# Designing a minibinder against an archaeal phosphopantetheine adenylyltransferase

This site on phosphopantetheine adenylyltransferase mixes nonpolar side chains, exposed backbone and charged residues. The chemical problem is to cover that surface while compensating the polar groups that lose contact with water.

Target sequence: MKVAVGGTFSPIHDGHIRLLKTALSKGTHIVIGLTSDKMASDKKGKIENFEKRKNKLKSKLEEIKTNTKWDIVKINSPIGVTLDERFDAIVVTPETIHNAEKINKKRKENGLEELKIIKVDLVLAEDGKPISSTRIRQNEIDKHGNLVKKERRP

Starting minibinder, 94 residues: SNYYSDYADDYGFPYIPALPSEYKGNPKLILDALELIQESGYLKNFEGFYDEFAEDFKELSTEGLEFILKEVEKSDDPFYKFIAKVIKDVLKSR

Here is the predicted structure of the unmutated complex.
Amino acid sequence: MKVAVGGTFSPIHDGHIRLLKTALSKGTHIVIGLTSDKMASDKKGKIENFEKRKNKLKSKLEEIKTNTKWDIVKINSPIGVTLDERFDAIVVTPETIHNAEKINKKRKENGLEELKIIKVDLVLAEDGKPISSTRIRQNEIDKHGNLVKKERRP
Amino acid sequence: SNYYSDYADDYGFPYIPALPSEYKGNPKLILDALELIQESGYLKNFEGFYDEFAEDFKELSTEGLEFILKEVEKSDDPFYKFIAKVIKDVLKSR
């Protein structure tokens, strides 16, 4: 089963780790689309360049020590049609499942097989809100979701 | 917020890998992708991607481009106006 995953991964955090581990456990081949610097430029805060993001992602995948094949592919197209291969499954969160259902409706209408939907729950930070790279870059939380503040009681 | 919230973009789907190679050269599926981009606000600086959109549209037939153009011109949305301009430029170059 070929699984598609994409993102900016800047910085990588525990939410990304759950997503990657789930994809690696469910698929036989995982293709990870990594956004170009241009596509990542809208994000708040400083984004590491593509080469740094790719190398950190490779290192994290190697740390997971999976037998599942994975490849990292650069995404330059805003439409996202940059891969020459067919996918069997897509990974979604609660925030994106409605989009995946809409995609599958359109695929069925065009005579394509529906993609298998792999649901992954968001990892929550200490304050009960999801971990996100934006919050980390804005120095609200660390990559594990711990609140970053200058004054904490004990 | 929309269903392409900061968390959706951060966790990577559906911005990129949900559009497999089957979409290449298919105007109906490309229109569906454009609608997802518009609805999500995923691409805030979309005017900066003129060349990338033009390259994607060059893969479509004239009939396919005219189909998409007719659909996006129904709206005054700034993204759809931009897309219409790019499509018209590609058609003019043929």

All structures and binding outcomes here are computational predictions, and none has been measured. Each trial modifies the parent sequence, meaning the best design so far, and is compared with it. Substitutions are always in the binder.

## Trial 1: I16Q + E22G + E52D

Swapped into the starting design, I16Q + E22G + E52D leaves predicted binding about the same, so the parent stays. Position 16 loosens its packing on target I75, and G22 gives up salt bridges to target R86 and R107. The shorter D52 still pairs with target K38. The arginine bridges seem dispensable, although new hydrogen bonds from binder D6 may compensate.

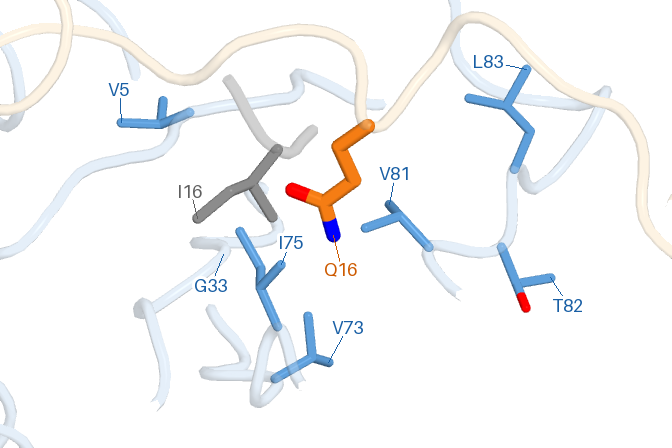
I16Q, with the old side chain in gray, the new one in orange, and target residues including I75, V81 and L83 in blue. In every panel, a dashed line is a polar contact in that particular model; the description keeps to bonds found in a majority of the models.

## Trial 2: G12E + L34M + E39V

When introduced into this binder, G12E + L34M + E39V impairs predicted binding. E12 gains a salt bridge to target K43 but loses glycine's backbone hydrogen bond to target G6. V39 abandons a bridge to target K102, while M34 keeps the contact with target I79. The losses may outweigh the new charge pair.

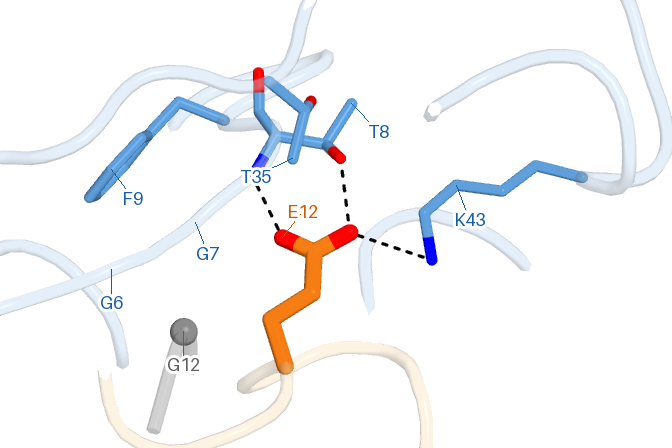
G12E beside target G6, T8 and K43.

## Trial 3: D9G + Y15L + E22D

The D9G + Y15L + E22D change seems to do little to modelled binding and is not kept. Salt bridges to target K43, R86 and R107 disappear, and the binder shifts. L15 only grazes target P78, I79 and L83, replacing a tyrosine with no stable partner. Again, the bridges from position 22 look expendable.

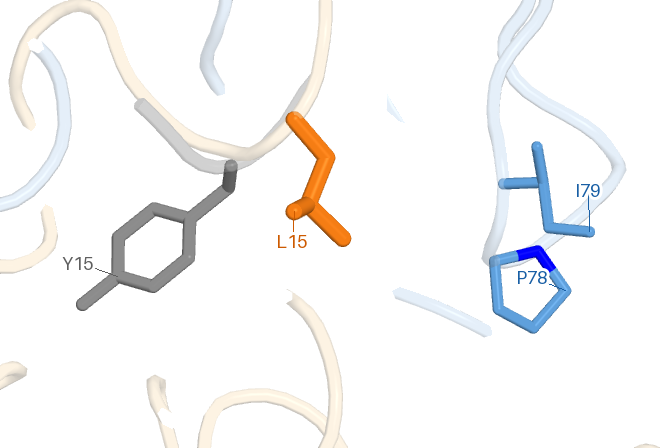
Y15L near target P78 and I79.

## Trial 4: P20V

Placed in the parent sequence, P20V boosts predicted binding and is carried forward. The proline, at the end of helix 1, only brushes the target, whereas valine packs against target I79. The binder repositions, bringing its P14 onto target V5 and G6 and its I16 onto target I79. The benefit may come from this reseating as well as from valine's own hydrophobic contact.

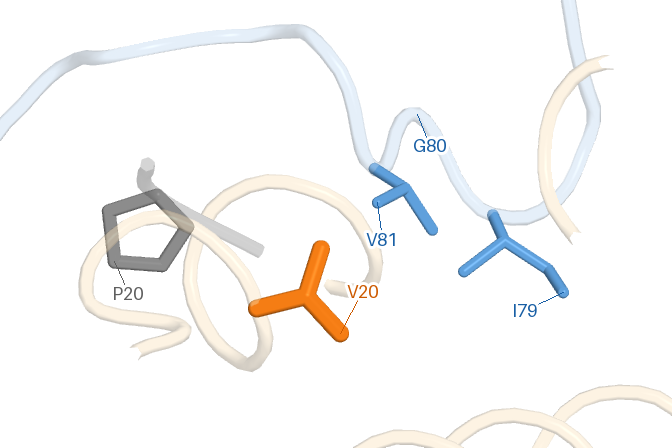
P20V beside target I79, G80 and V81, with the old binder laid onto the new pose.

## Trial 5: P14F + E22G + E59A

Introduced together, P14F + E22G + E59A improves predicted binding, giving a new parent. F14 retains target V5 and G6 and extends to others, including A4, I75, L83 and F87. G22 trades its predecessor's salt bridges for a backbone hydrogen bond to target R86, and A59 largely withdraws from target V81 and T82. An aromatic ring filling a nonpolar pocket is a plausible cause, though it is not tested alone.

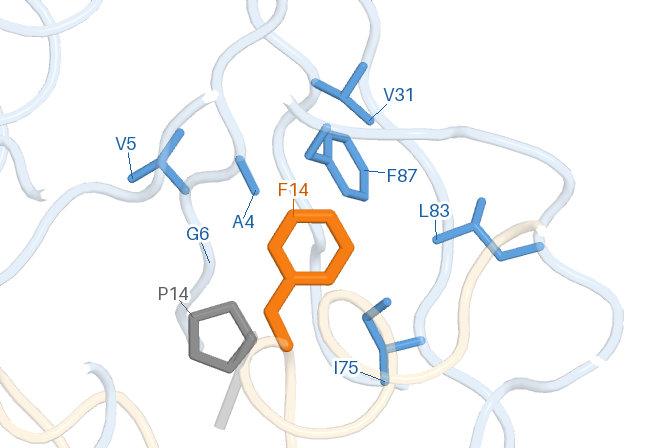
P14F among target A4, V5, G6, I75, L83 and F87.

## Trial 6: L19Q + I30V + E52N

The L19Q + I30V + E52N change is predicted to hurt badly. Binder L19 lies against target I103, K106 and R107, and glutamine loses that packing. N52 still touches target K38 but cannot form a salt bridge. V30 gains contact with target I79, apparently too little to offset the lost packing and charge pairing.

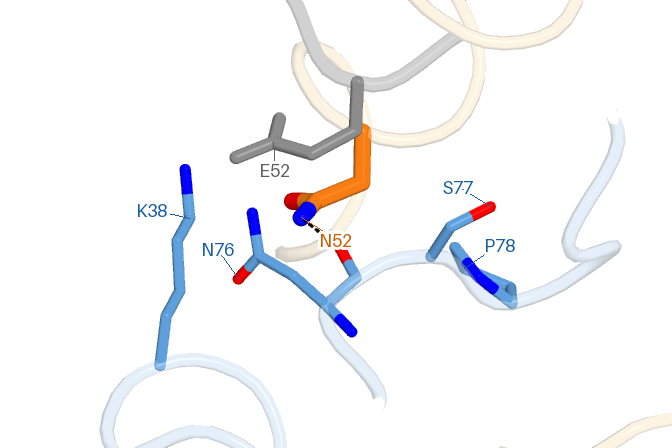
E52N beside target K38, N76, S77 and P78.

## Trial 7: L29I

Swapped into the parent sequence, L29I does not appreciably alter predicted binding and is not retained. Both isomers rest against target N110 from helix 2, suggesting that this contact is indifferent to where the side chain branches.

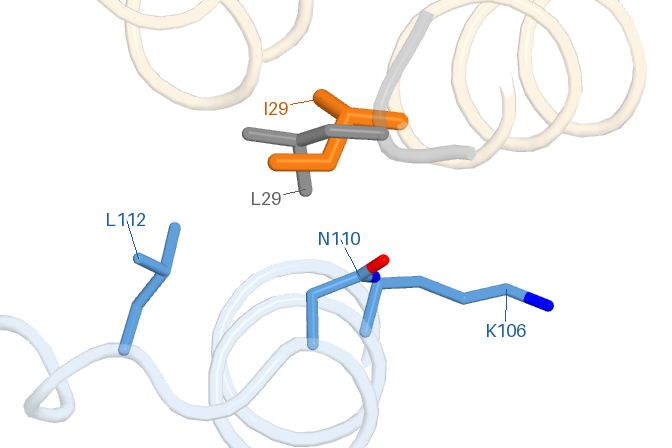
L29I near target K106, N110 and L112.

## Trial 8: P17F + A18V + E52D

In this binder, P17F + A18V + E52D improves computed binding, and all three substitutions join the parent. Where proline meets only target G80, F17 reaches target V73, I75, L83 and F87. V18 adds target A4, I90 and I103 to alanine's contact with F87. D52 preserves the bridge to target K38. Fuller hydrophobic packing along helix 1 probably explains the gain, but the contributions cannot be separated.

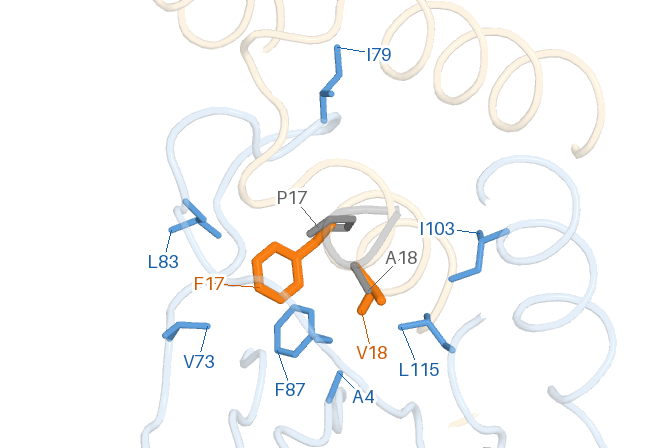
P17F and A18V among target A4, V73, L83, F87 and I103.

## Trial 9: Y7H + F14Y + S21N

The Y7H + F14Y + S21N change appears to hurt modelled binding greatly. H7 loses tyrosine's packing on target H13, G15, L19, T93 and L122. Y14 hydrogen-bonds to the target backbone at A4 and V91 but leaves I75, and N21 drops a hydrogen bond to target L83. Both the vacated surface and the cost of burying a hydroxyl could contribute.

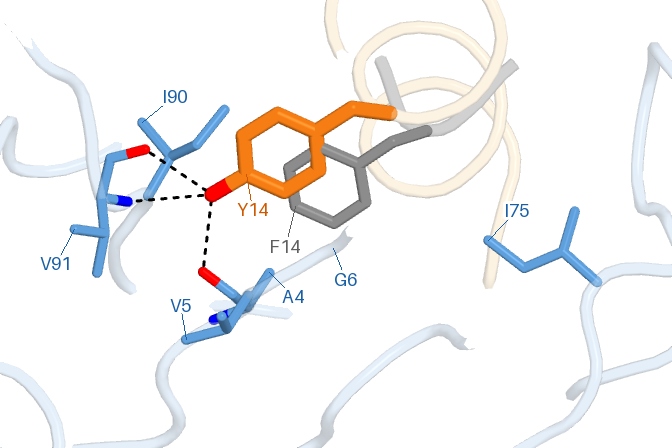
F14Y among target A4, I75, I90 and V91.

## Trial 10: Y3W + A8Y + Y23I

Placed in the parent sequence, Y3W + A8Y + Y23I sharply impairs predicted binding. Unlike alanine, Y8 packs against target T93, which binder Y7 already uses, and Y7 loses target H13. I23 keeps target L112 but releases R86, while W3 finds no lasting partner. Crowding near binder Y7 is one possible cause.

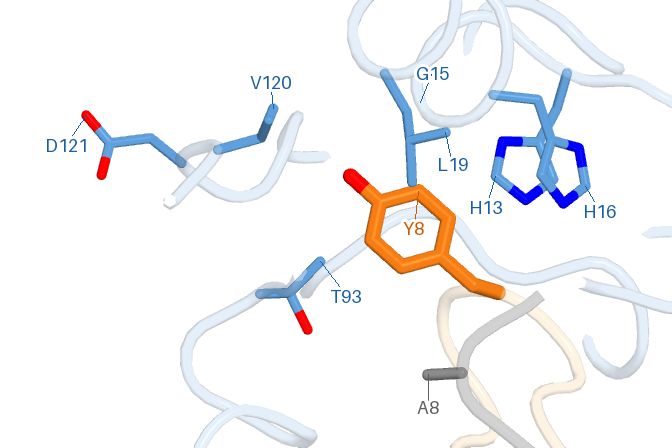
A8Y near target H13, G15 and T93, with the old binder laid onto the new pose.

## Trial 11: D9E + F17V + G48V

When introduced into this binder, D9E + F17V + G48V weakens predicted binding. E9 gains a salt bridge to target K43, and V48 adds packing on target K38. However, V17 touches only target G80 and L83, giving up the ring's reach to V73, I75 and F87. An underfilled pocket may cost more than the additions return.

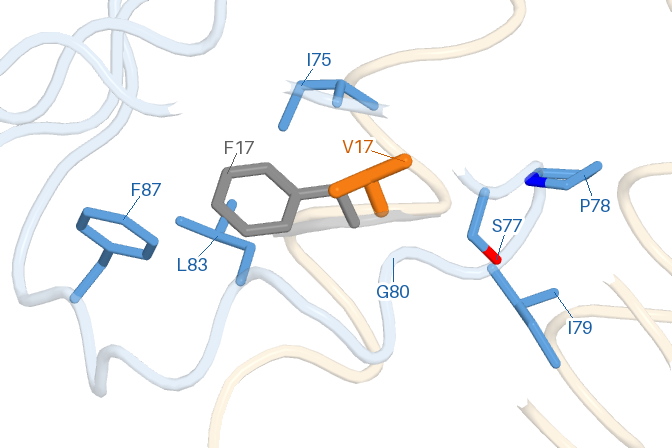
F17V near target I75, G80, L83 and F87.

## Trial 12: I30F

The I30F substitution is predicted to hurt. Either side chain contacts target I79 and V81 from helix 2, so the local contacts do not explain the result. Binder V20 does lose target V81, hinting that the larger ring disturbs neighbouring packing.

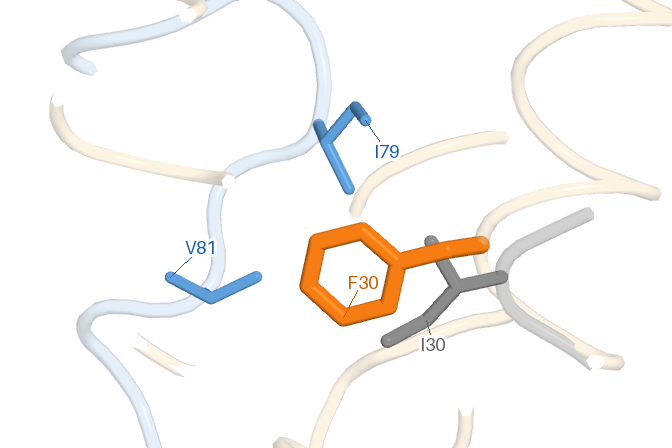
I30F beside target I79 and V81.

## Trial 13: Y3K + L29A + D56V

Swapped into the parent sequence, Y3K + L29A + D56V greatly reduces expected binding. In helix 3, binder D56 hydrogen-bonds to target S77 and the backbone of I79 and G80. Valine keeps the packing but can make none of these bonds, which may leave the target loop's polar groups unsatisfied. A29 also loses target N110, and K3 makes no stable contact.

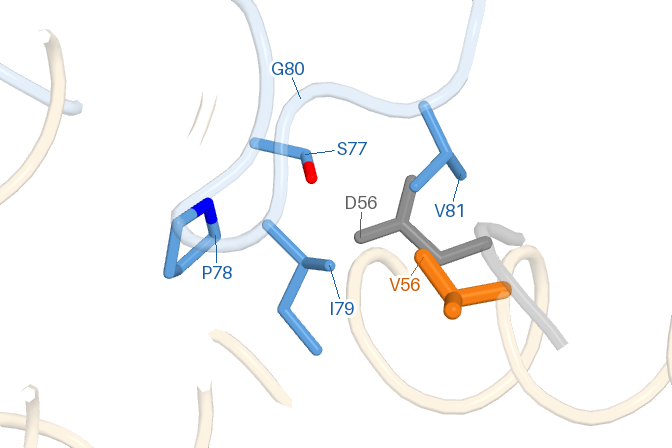
D56V against the target loop from S77 to V81.

## Trial 14: F14Q + L19K + I30A

Introduced together, F14Q + L19K + I30A severely impairs predicted binding. Q14 loses the pocket around target A4, V5 and I90, and A30 scarcely reaches target I79. The binder shifts, with K19 lying against target I75, G80 and L83, away from leucine's partners. Removing several hydrophobic anchors at once probably unseats it.

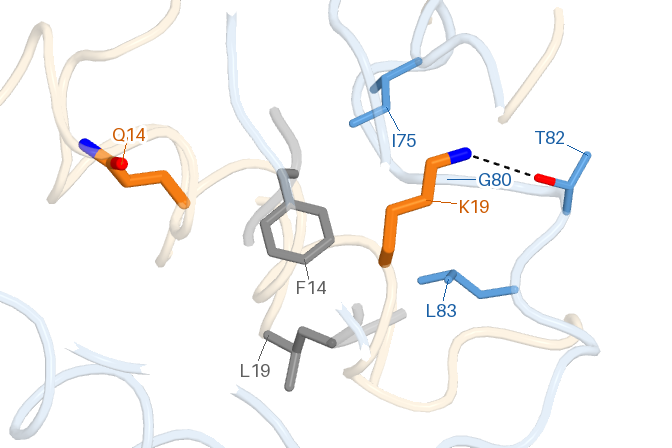
L19K and F14Q with target I75, G80, T82 and L83, the old binder laid onto the new pose.

## Trial 15: D6N + V20L + D56E

The D6N + V20L + D56E change seems to hurt computed binding substantially. N6 loses aspartate's salt bridge to target R137 and its hydrogen bonds to target S133 and T134. L20 and E56 keep their predecessors' partners. The missing charge at position 6 is the most visible suspect, though added bulk beside target I79 could also matter.

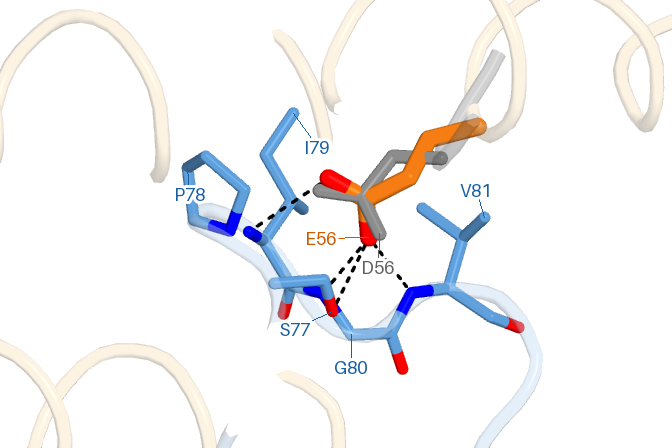
D56E beside target S77, I79, G80 and V81.

## Trial 16: Y11R + Y23L + L34I

Placed in the parent sequence, Y11R + Y23L + L34I strongly impairs predicted binding. R11 exchanges tyrosine's packing on target G6 and T96 for a salt bridge to target D42. L23 loses target R86, and I34 retreats from target I79. The new charge pair appears to be poor compensation for this packing.

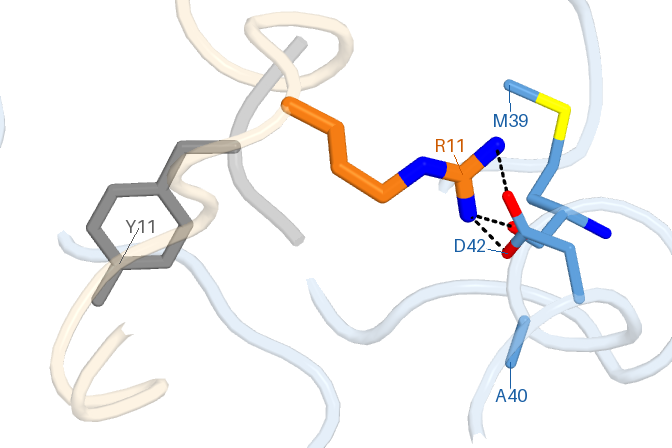
Y11R near target M39, A40 and D42, with the old binder laid onto the new pose.

## Trial 17: Y3E + S5E + K28E

In this binder, Y3E + S5E + K28E makes predicted binding much weaker. Position 3 remains peripheral, and E5 loses a backbone hydrogen bond to target E95. E28 bonds to target N110 but sits near the like-charged target E109. The binder moves, and its D6 loses contacts with target S132 and S133. Repulsion and displacement may both contribute.

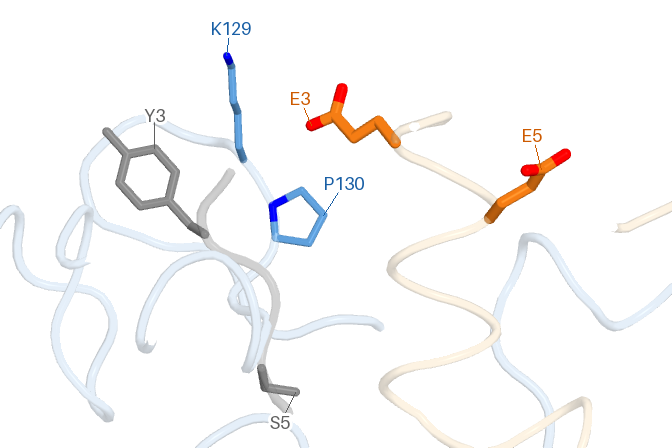
Y3E and S5E near target K129 and P130, with the old binder laid onto the new pose.

## Trial 18: Y23R + K28E + D52L

The Y23R + K28E + D52L change is expected to hurt. R23 keeps tyrosine's packing but brings positive charge beside target R86 and R107. L52 touches more surface yet forfeits the bridge to target K38, while position 28 still only skims target N110. Poorer charge matching is a reasonable explanation.

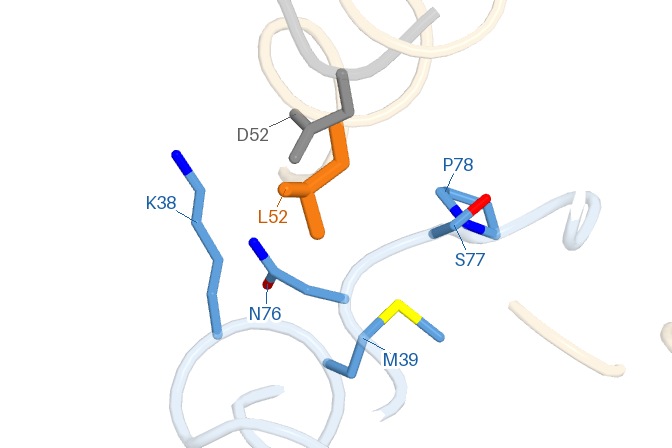
D52L among target K38, M39, N76 and P78.

## The final design

The best design comes from trial 8 and carries P14F + P17F + A18V + P20V + E22G + E52D + E59A. Its predicted binding is far better than that of the start, and its interface is modelled with confidence.

Final sequence: SNYYSDYADDYGFFYIFVLVSGYKGNPKLILDALELIQESGYLKNFEGFYDDFAEDFKALSTEGLEFILKEVEKSDDPFYKFIAKVIKDVLKSR

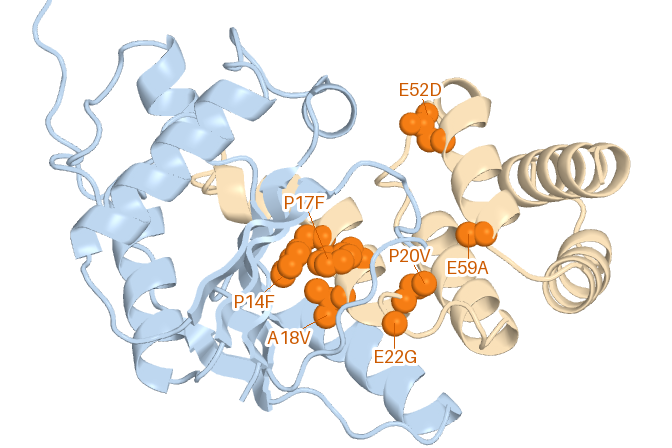
The final complex, with the target in pale blue, the binder in pale orange and side chains that differ from the start as orange spheres.

## What this target wants from a binder

The predictions favor a hydrophobic helix 1. Binder F14, F17 and V18 fill the surface formed by target A4, V73, I75, F87 and I90, binder L19 lies along target I103, and binder V20 meets target I79. Tyrosines at binder positions 7 and 11 extend the packing. Size appears to help only where there is room, since position 30 prefers isoleucine to phenylalanine.

Around this core, the models favor aspartates: binder D6 for target S133, T134 and R137, and binder D56 for the target loop from S77 to G80. Either acid at position 52 can pair with target K38. Position 22 needs no salt bridge, and position 29 accepts leucine or isoleucine.

The predictions argue against polar replacements at positions 14 and 19, shrinking position 17, neutralizing those acids, and placing like charges near target R86, R107 or E109. Most of these preferences are inferred from grouped substitutions, and only P20V shows a predicted benefit on its own.